# Recognition of a bacterial DUF2442 protein by a nanobody

The target is a bacterial DUF2442 domain-containing protein, of which the sequence shown may be a single domain. The site spans helices, strands and loops, and mixes acidic side chains with aromatic and aliphatic ones.

Target sequence: MIPRIKSVKPLEKYMLHVTFDDGRDCLYDVGEDIENIKGYEDLKIIHGLFEQVQLDESRTCVFWNDFIDLPSDAIYEYGKGKAESYE

Starting nanobody (VHH): QVQLVESGGGLVQAGGSLRLSCAASGITVSMVNMAWYRQDPGKQRALVARIGRLGATDYDDSVKGRFTISRDNAKNTVHLQMNSLKPEDTAVYYCNAQSRRKRTDYWGQGTQVTVSS

This is the structural model for those sequences.
Amino acid sequence: MIPRIKSVKPLEKYMLHVTFDDGRDCLYDVGEDIENIKGYEDLKIIHGLFEQVQLDESRTCVFWNDFIDLPSDAIYEYGKGKAESYE
Amino acid sequence: QVQLVESGGGLVQAGGSLRLSCAASGITVSMVNMAWYRQDPGKQRALVARIGRLGATDYDDSVKGRFTISRDNAKNTVHLQMNSLKPEDTAVYYCNAQSRRKRTDYWGQGTQVTVSS
Repeated sequence: MIPRIKSVKPLEKYMLHVTFDDGRDCLYDVGEDIENIKGYEDLKIIHGLFEQVQLDESRTCVFWNDFIDLPSDAIYEYGKGKAESYE
Repeated sequence: QVQLVESGGGLVQAGGSLRLSCAASGITVSMVNMAWYRQDPGKQRALVARIGRLGATDYDDSVKGRFTISRDNAKNTVHLQMNSLKPEDTAVYYCNAQSRRKRTDYWGQGTQVTVSS
């Protein structure tokens, strides 16, 4: 089952605030992807690109361009909830 | 286990052509971004060509019009057609697959391309 994203908002330090139709609310660290996936460094190099994140029409993927995207199940799996972030 | 196996490299005269192949297992080439990189001695790997999972392509300026990346989904294989080869194209060429679910990428062992003048 692929979780559907309700909203995505870019934050400072390459973080995303992502909410899902099932009510989950999480923070996702794109900095990890920038460091570990070849080509994702463009999110740091290209001015303004990170802030232009978009949600696809099916709401199962966020993307920045044809070569840089993140599927909703990865965000769901690796995202951190606000309660987990405080503890 | 993800495995990428390159083939098709070798020695060729300037102006000639080669076709590199990357056979993938443990990953589906139509579901991920695939790329070819090159490495010169003592340098970091540099992007040559990439193909997105939805079919968009991108090339280094030095190879535009001469190289073509393509994907054969039935054979789970990615190719790099290299035409009008020049001595400066000499390098080890690596196949690359990106996994956003594993937050990492995978590499083949590389294939040598040598272009003589």

Numbering runs sequentially along each chain, without an antibody numbering scheme. All structures, and all judgments of whether binding rises, falls or holds, come from computation rather than measurement.

Initially, the nanobody's CDR1 and CDR2 gather around target F67, while framework Y37 and W107 lie against target K38. CDR3 reaches from target I37 to the acidic residues D33, D69 and D73. All edits are in the binder.

## 1. S99→T/R103→H

Predicted binding for this mutant is far weaker than for the starting design, and no reliable pose emerges. In CDR3, S99 only grazes target I37. R103, however, forms a salt bridge with target D33, hydrogen-bonds to Y28 and the D29 backbone, and lies against Y28, E32 and Y78. Shorter, mostly neutral histidine probably cannot replace it, although the edits are not separated.

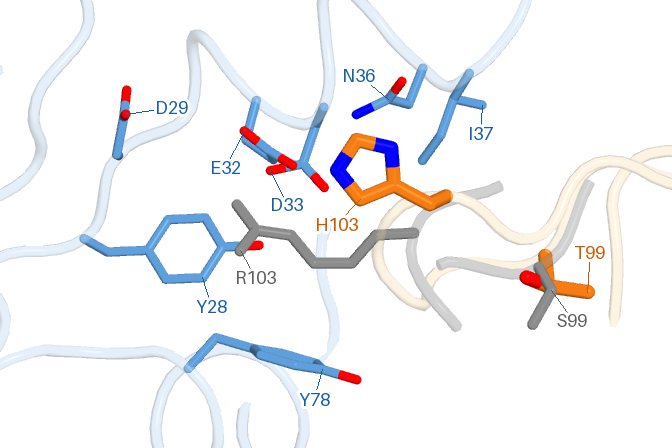
S99→T/R103→H laid onto the earlier pose near target Y28, D33 and I37, with old side chains gray, new ones orange and target residues blue. Throughout, dashed lines are the polar contacts of just the one model drawn; a bond that most other predictions lack is treated as absent in the text.

## 2. I51→F/K102→R

Modelled binding to the target is improved, and this mutant becomes the best design so far. CDR2 position 51 only brushes target F67 before and after, and CDR3 position 102 makes no lasting contact. Elsewhere, binder R101 gains contact with target A74, and binder D105 hydrogen-bonds to the target K38 backbone. The benefit may be indirect and cannot be assigned to either edit.

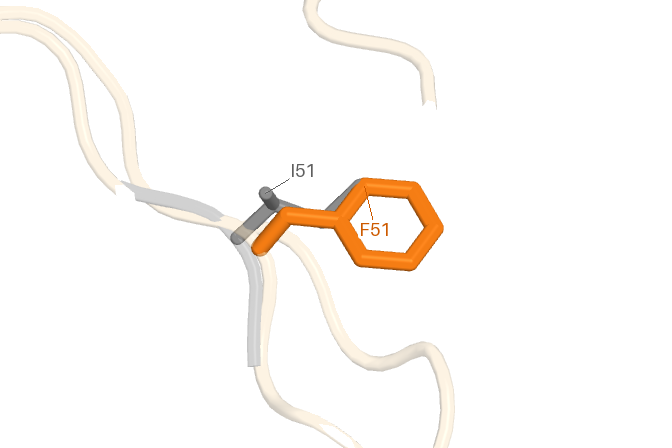
I51→F, with no target residue close enough to be drawn.

## 3. A56→G/R103→G

In this mutant, the computed interaction is greatly weakened, with no dependable pose. Glycine removes both the CDR2 methyl group that rests on target D66 and F67 and the arginine that reaches target Y28 and D33. Either loss could matter, as could the added backbone flexibility.

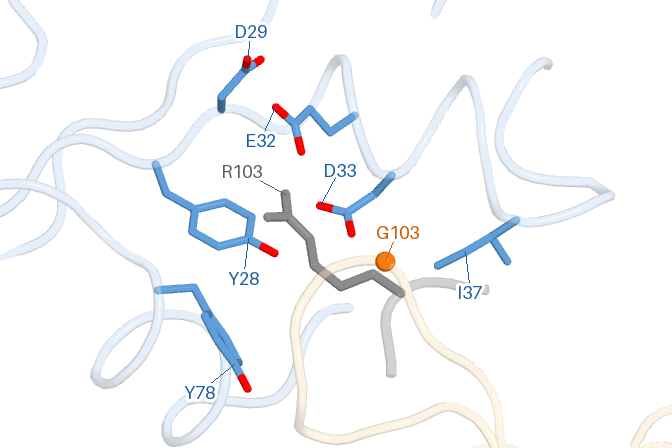
R103→G near target Y28, D33 and Y78.

## 4. N33→Y/G52→R

Predicted binding falls far below that of the best design so far, leaving the pose uncertain. N33 in CDR1 hydrogen-bonds to the target F67 backbone, and G52 in CDR2 lightly touches target D66 and F67. Placing large side chains at both positions may crowd this loop.

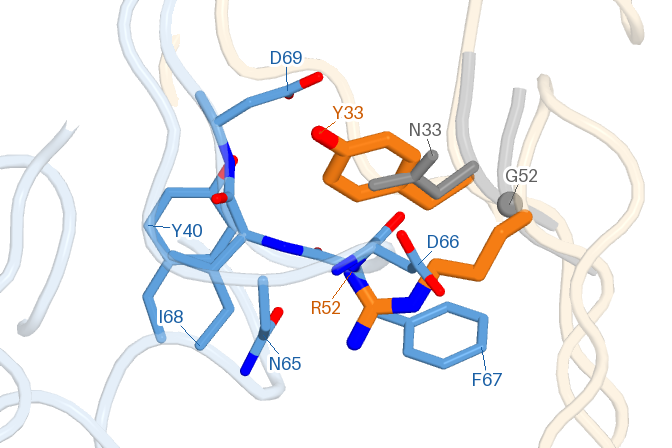
N33→Y/G52→R laid onto the earlier pose near target D66, F67 and D69.

## 5. R50→K/A56→V

Binding under these edits is predicted to be severely impaired, and the complex is not reliably placed. Both CDR2 residues originally lie against target F67, with A56 also meeting D66. Lysine keeps the charge but lacks arginine's flat guanidinium group, while valine adds bulk. Either could spoil the fit around the ring.

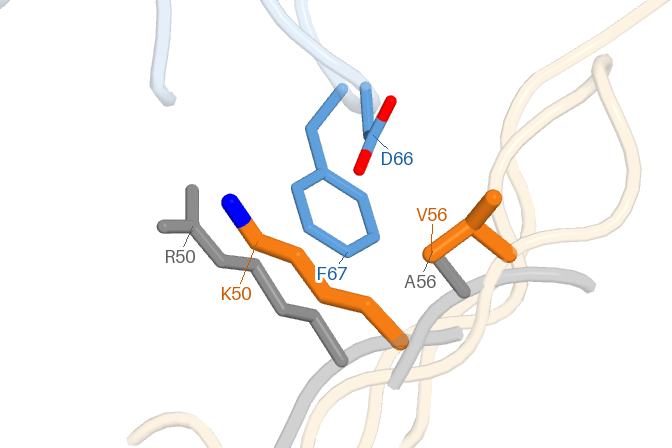
R50→K/A56→V beside target D66 and F67.

## 6. N96→V/Q98→L

The modelled interaction is much weakened, and no convincing pose remains. In CDR3, N96 skims target K38, while Q98 rests on I37 and hydrogen-bonds to the K38 backbone. Neither new side chain can form hydrogen bonds, but this pair does not reveal whether polarity or shape is responsible.

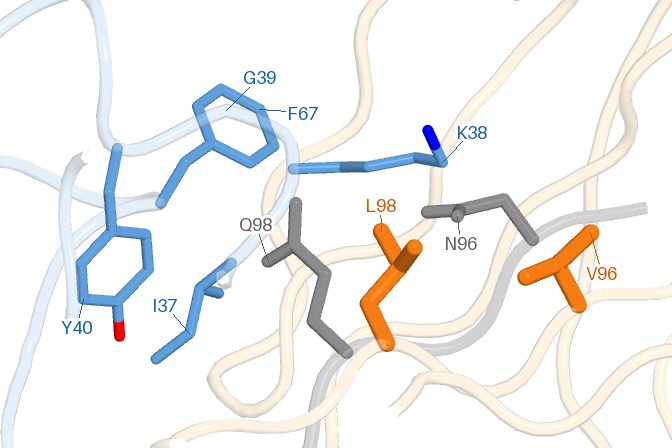
N96→V/Q98→L near target I37, K38 and Y40.

## 7. G52→T/Q98→A

Expected binding is far lower than for the best design so far, again without a trustworthy pose. Threonine adds a branched side chain close to target D66 and F67. Alanine gives up glutamine's hydrogen bond and much of the surface available to target I37. Crowding and lost packing are both plausible.

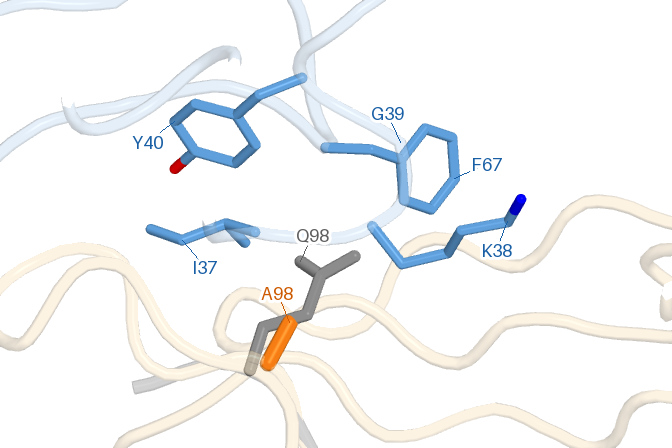
Q98→A laid onto the earlier pose near target I37, K38 and Y40.

## 8. S99→D

Predicted binding is improved, making this the best design so far. The aspartate has no stable target contact, whereas serine grazed target I37. Binder Q98 gains packing against target Y40, and binder R101 loses a backbone hydrogen bond to target Y78. The edit may reshape the arginine-rich CDR3, but the contacts do not clearly explain the gain.

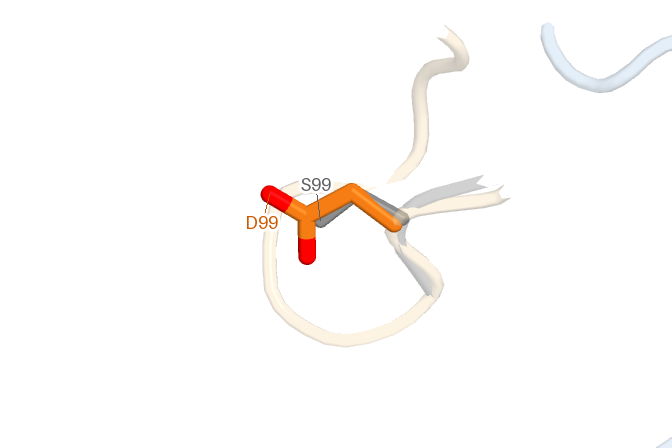
S99→D, with no target residue close enough to be drawn.

## 9. Q98→W

Here the computed interaction is sharply weakened, and the pose becomes unreliable. Glutamine sits against target I37 and Y40 while bonding to the K38 backbone. This lone edit suggests that the space is too small for an indole ring.

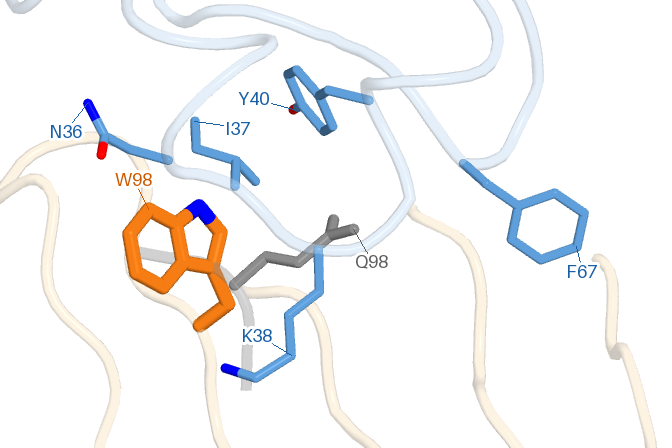
Q98→W near target I37, K38 and Y40.

## 10. T57→S

Predicted binding seems level with the best design so far, which is retained. Threonine and serine at this CDR2 position both make only glancing contact with target F67, so the methyl group appears dispensable.

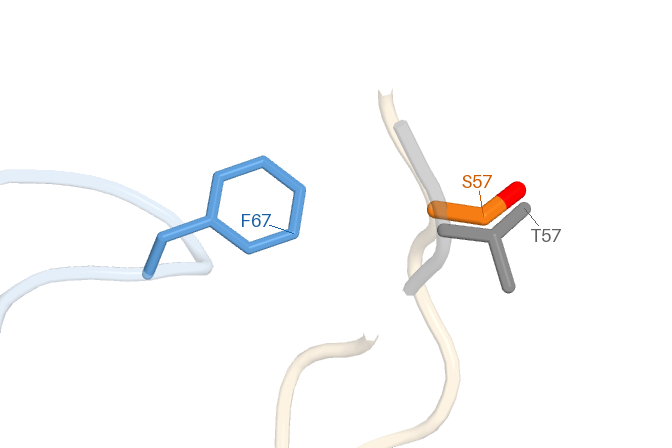
T57→S beside target F67.

## 11. R103→Y

Modelled binding is severely impaired, with no credible pose. This mutant isolates position 103. Tyrosine offers a ring and a hydroxyl, but no charge to pair with target D33. Arginine's combination of reach, charge and hydrogen bonding to target Y28 and D29 is probably what this site needs.

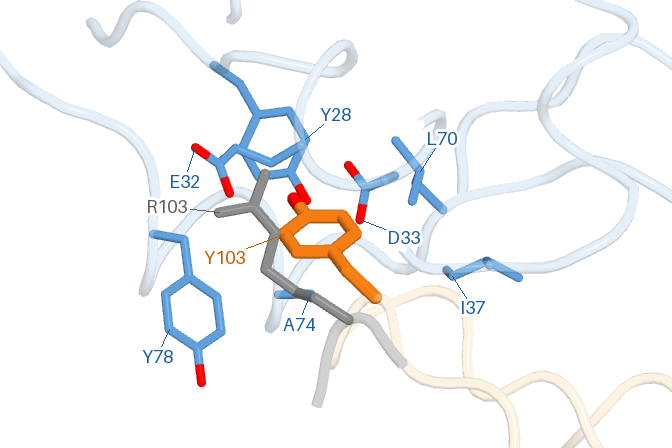
R103→Y laid onto the earlier pose near target Y28, D33 and Y78.

## 12. Q98→V/R100→A

The predicted interaction is strengthened, and the mutant becomes the best design so far. V98 keeps contact with target I37 and Y40 but loses the hydrogen bond to K38. A100 trades a salt bridge with target D69 for packing against L70, and binder R101 gains contact with target P71.

Compact side chains may let CDR3 settle onto this nonpolar patch, though neither edit can be credited alone. Loss of the Q98 hydrogen bond is therefore unlikely to explain the earlier declines by itself.

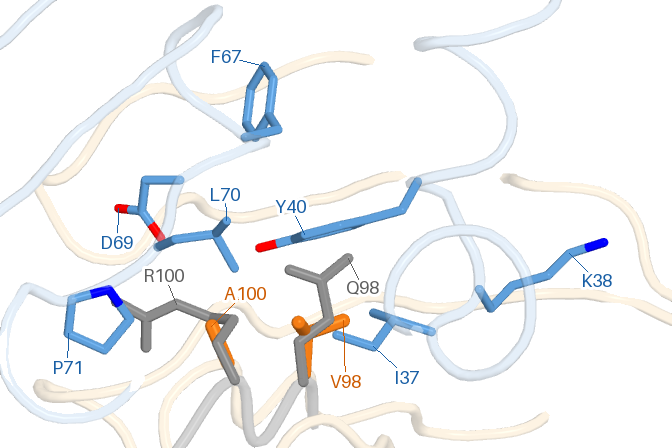
Q98→V/R100→A near target I37, Y40, D69 and L70.

## 13. R101→L/R103→G

Computed binding is far weaker than for the best design so far. In CDR3, L101 preserves packing against target P71, D73 and A74 but loses the salt bridges to D73 and E77. G103 merely brushes target D33, N36 and I37. Packing alone apparently cannot replace the lost polar contacts, although the share due to R101 is unknown.

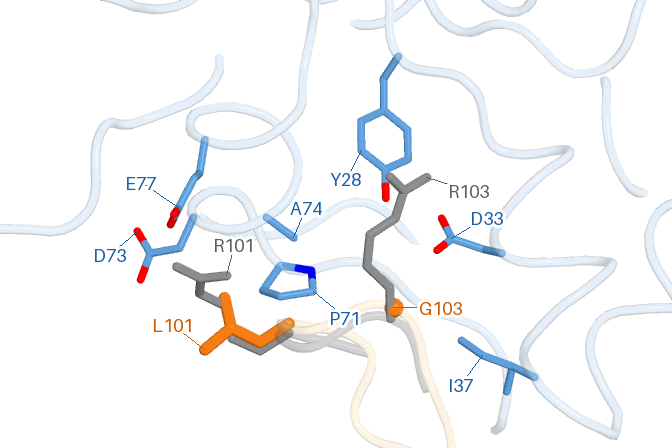
R101→L/R103→G near target D33, D73 and E77.

## 14. N33→I

Binding is predicted to be roughly preserved, and the edit is not kept. By now N33 both leans on target F67 and hydrogen-bonds to its backbone. Isoleucine retains only the packing, suggesting that nonpolar contact can suffice here.

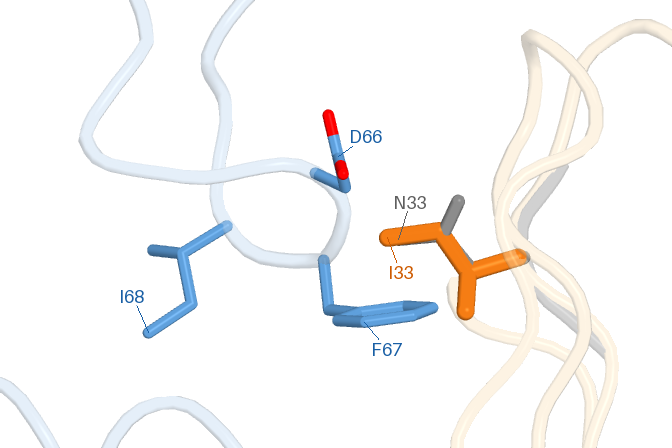
N33→I near target D66, F67 and I68.

## 15. A100→Y/R103→H

In this mutant, the modelled interaction is greatly weakened and no pose is well supported. Tyrosine puts a large ring where alanine meets target L70, while histidine again displaces the arginine paired with target D33. Losing R103 could suffice, so little is learned about Y100.

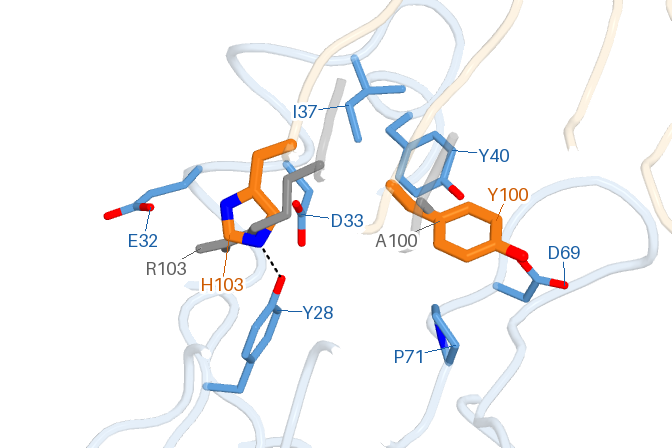
A100→Y/R103→H near target Y28, D33, D69 and P71.

## 16. R53→K

Expected binding is about equal to that of the best design so far, so R53 stays. Lysine maintains the CDR2 salt bridge to target D69. Positive charge seems to be available from either side chain without penalty.

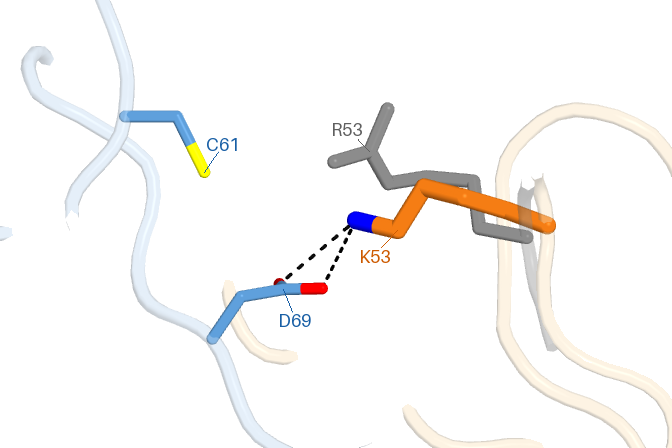
R53→K near target C61 and D69.

## 17. D58→F/A100→R

Predicted binding under these edits is heavily impaired. In CDR2, F58 lies against target F67, as aspartate did. R100 regains its salt bridge to target D69 and meets P71 instead of L70, while binder R103 adds a salt bridge to target E32.

However, binder V98 loses contact with target Y40, and binder R101 with target P71 and A74. The added ion pairs may come at the cost of close CDR3 packing, though F58 could also contribute to the decline.

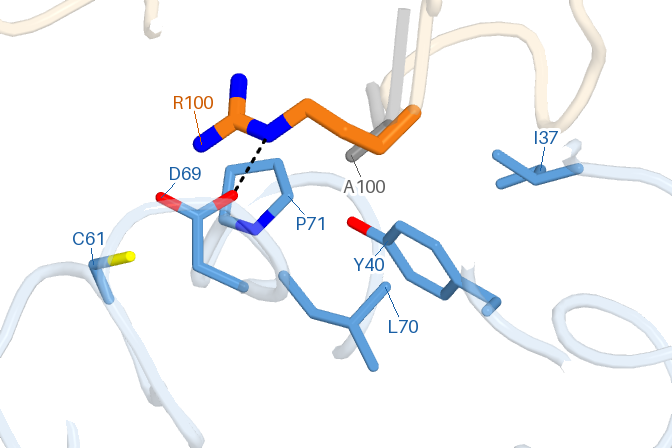
A100→R near target D69, L70 and P71.

## 18. T57→I

The computed interaction is essentially preserved, and the edit is not carried forward. Isoleucine, like threonine and serine, only skims target F67, consistent with a peripheral position.

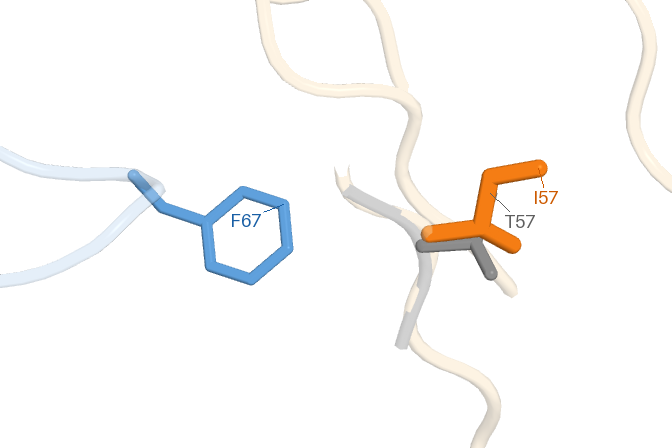
T57→I beside target F67.

## 19. G52→Y/R103→N

Predicted binding is far below that of the best design so far, with no reliable pose. Tyrosine may crowd target D66 and F67, and asparagine lacks the length and charge of the arginine that reaches target D33. Either could account for the loss.

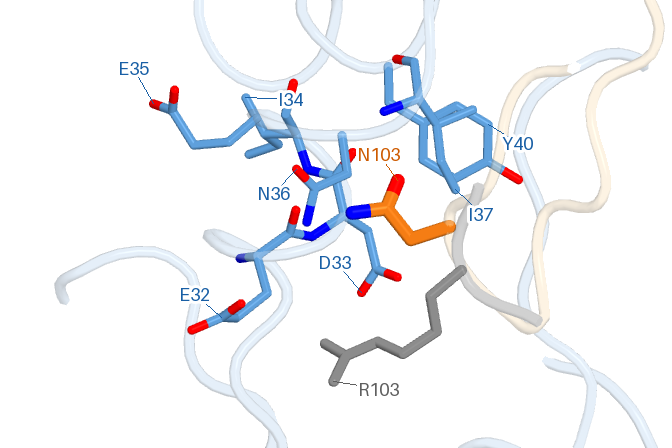
R103→N laid onto the earlier pose near target E32, D33 and I37.

## The final design

The best design overall is mutant 12, carrying I51→F/Q98→V/S99→D/R100→A/K102→R. It is predicted to bind far better than the starting nanobody, through a confidently modelled interface.

Final sequence: QVQLVESGGGLVQAGGSLRLSCAASGITVSMVNMAWYRQDPGKQRALVARFGRLGATDYDDSVKGRFTISRDNAKNTVHLQMNSLKPEDTAVYYCNAVDARRRTDYWGQGTQVTVSS

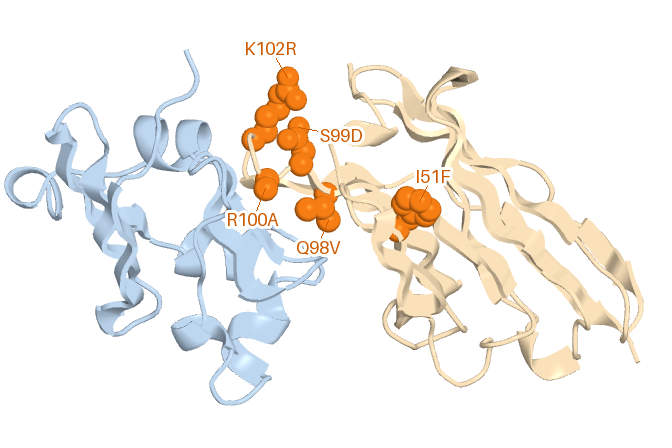
The final complex, with the target pale blue, the binder pale orange and side chains that differ from the start as orange spheres.

## What the target wants

The predictions most clearly favor arginine at binder position 103, engaging target Y28, D29, D33 and Y78. Every mutant lacking it fares far worse. They also support positive charge at binder 101, facing target D73 and E77, though this is never tested alone. Arginine or lysine serves at binder 53, opposite target D69.

Against target I37, Y40 and L70, the predictions favor the compact pair V98 and A100, with D99 between them apparently helping indirectly. Binder F51 and R102 are favored together despite little direct contact. Binder Y37, D105 and W107 hold target K38 in the model but remain untested.

Around target F67, binder 33 accepts asparagine or isoleucine, and 57 is tolerant. Binder R50, G52, A56 and D58 are best retained, although all are changed only alongside other edits. The predictions argue against replacing R103, placing tryptophan at 98, crowding the F67 loop, or adding salt bridges at the expense of close packing.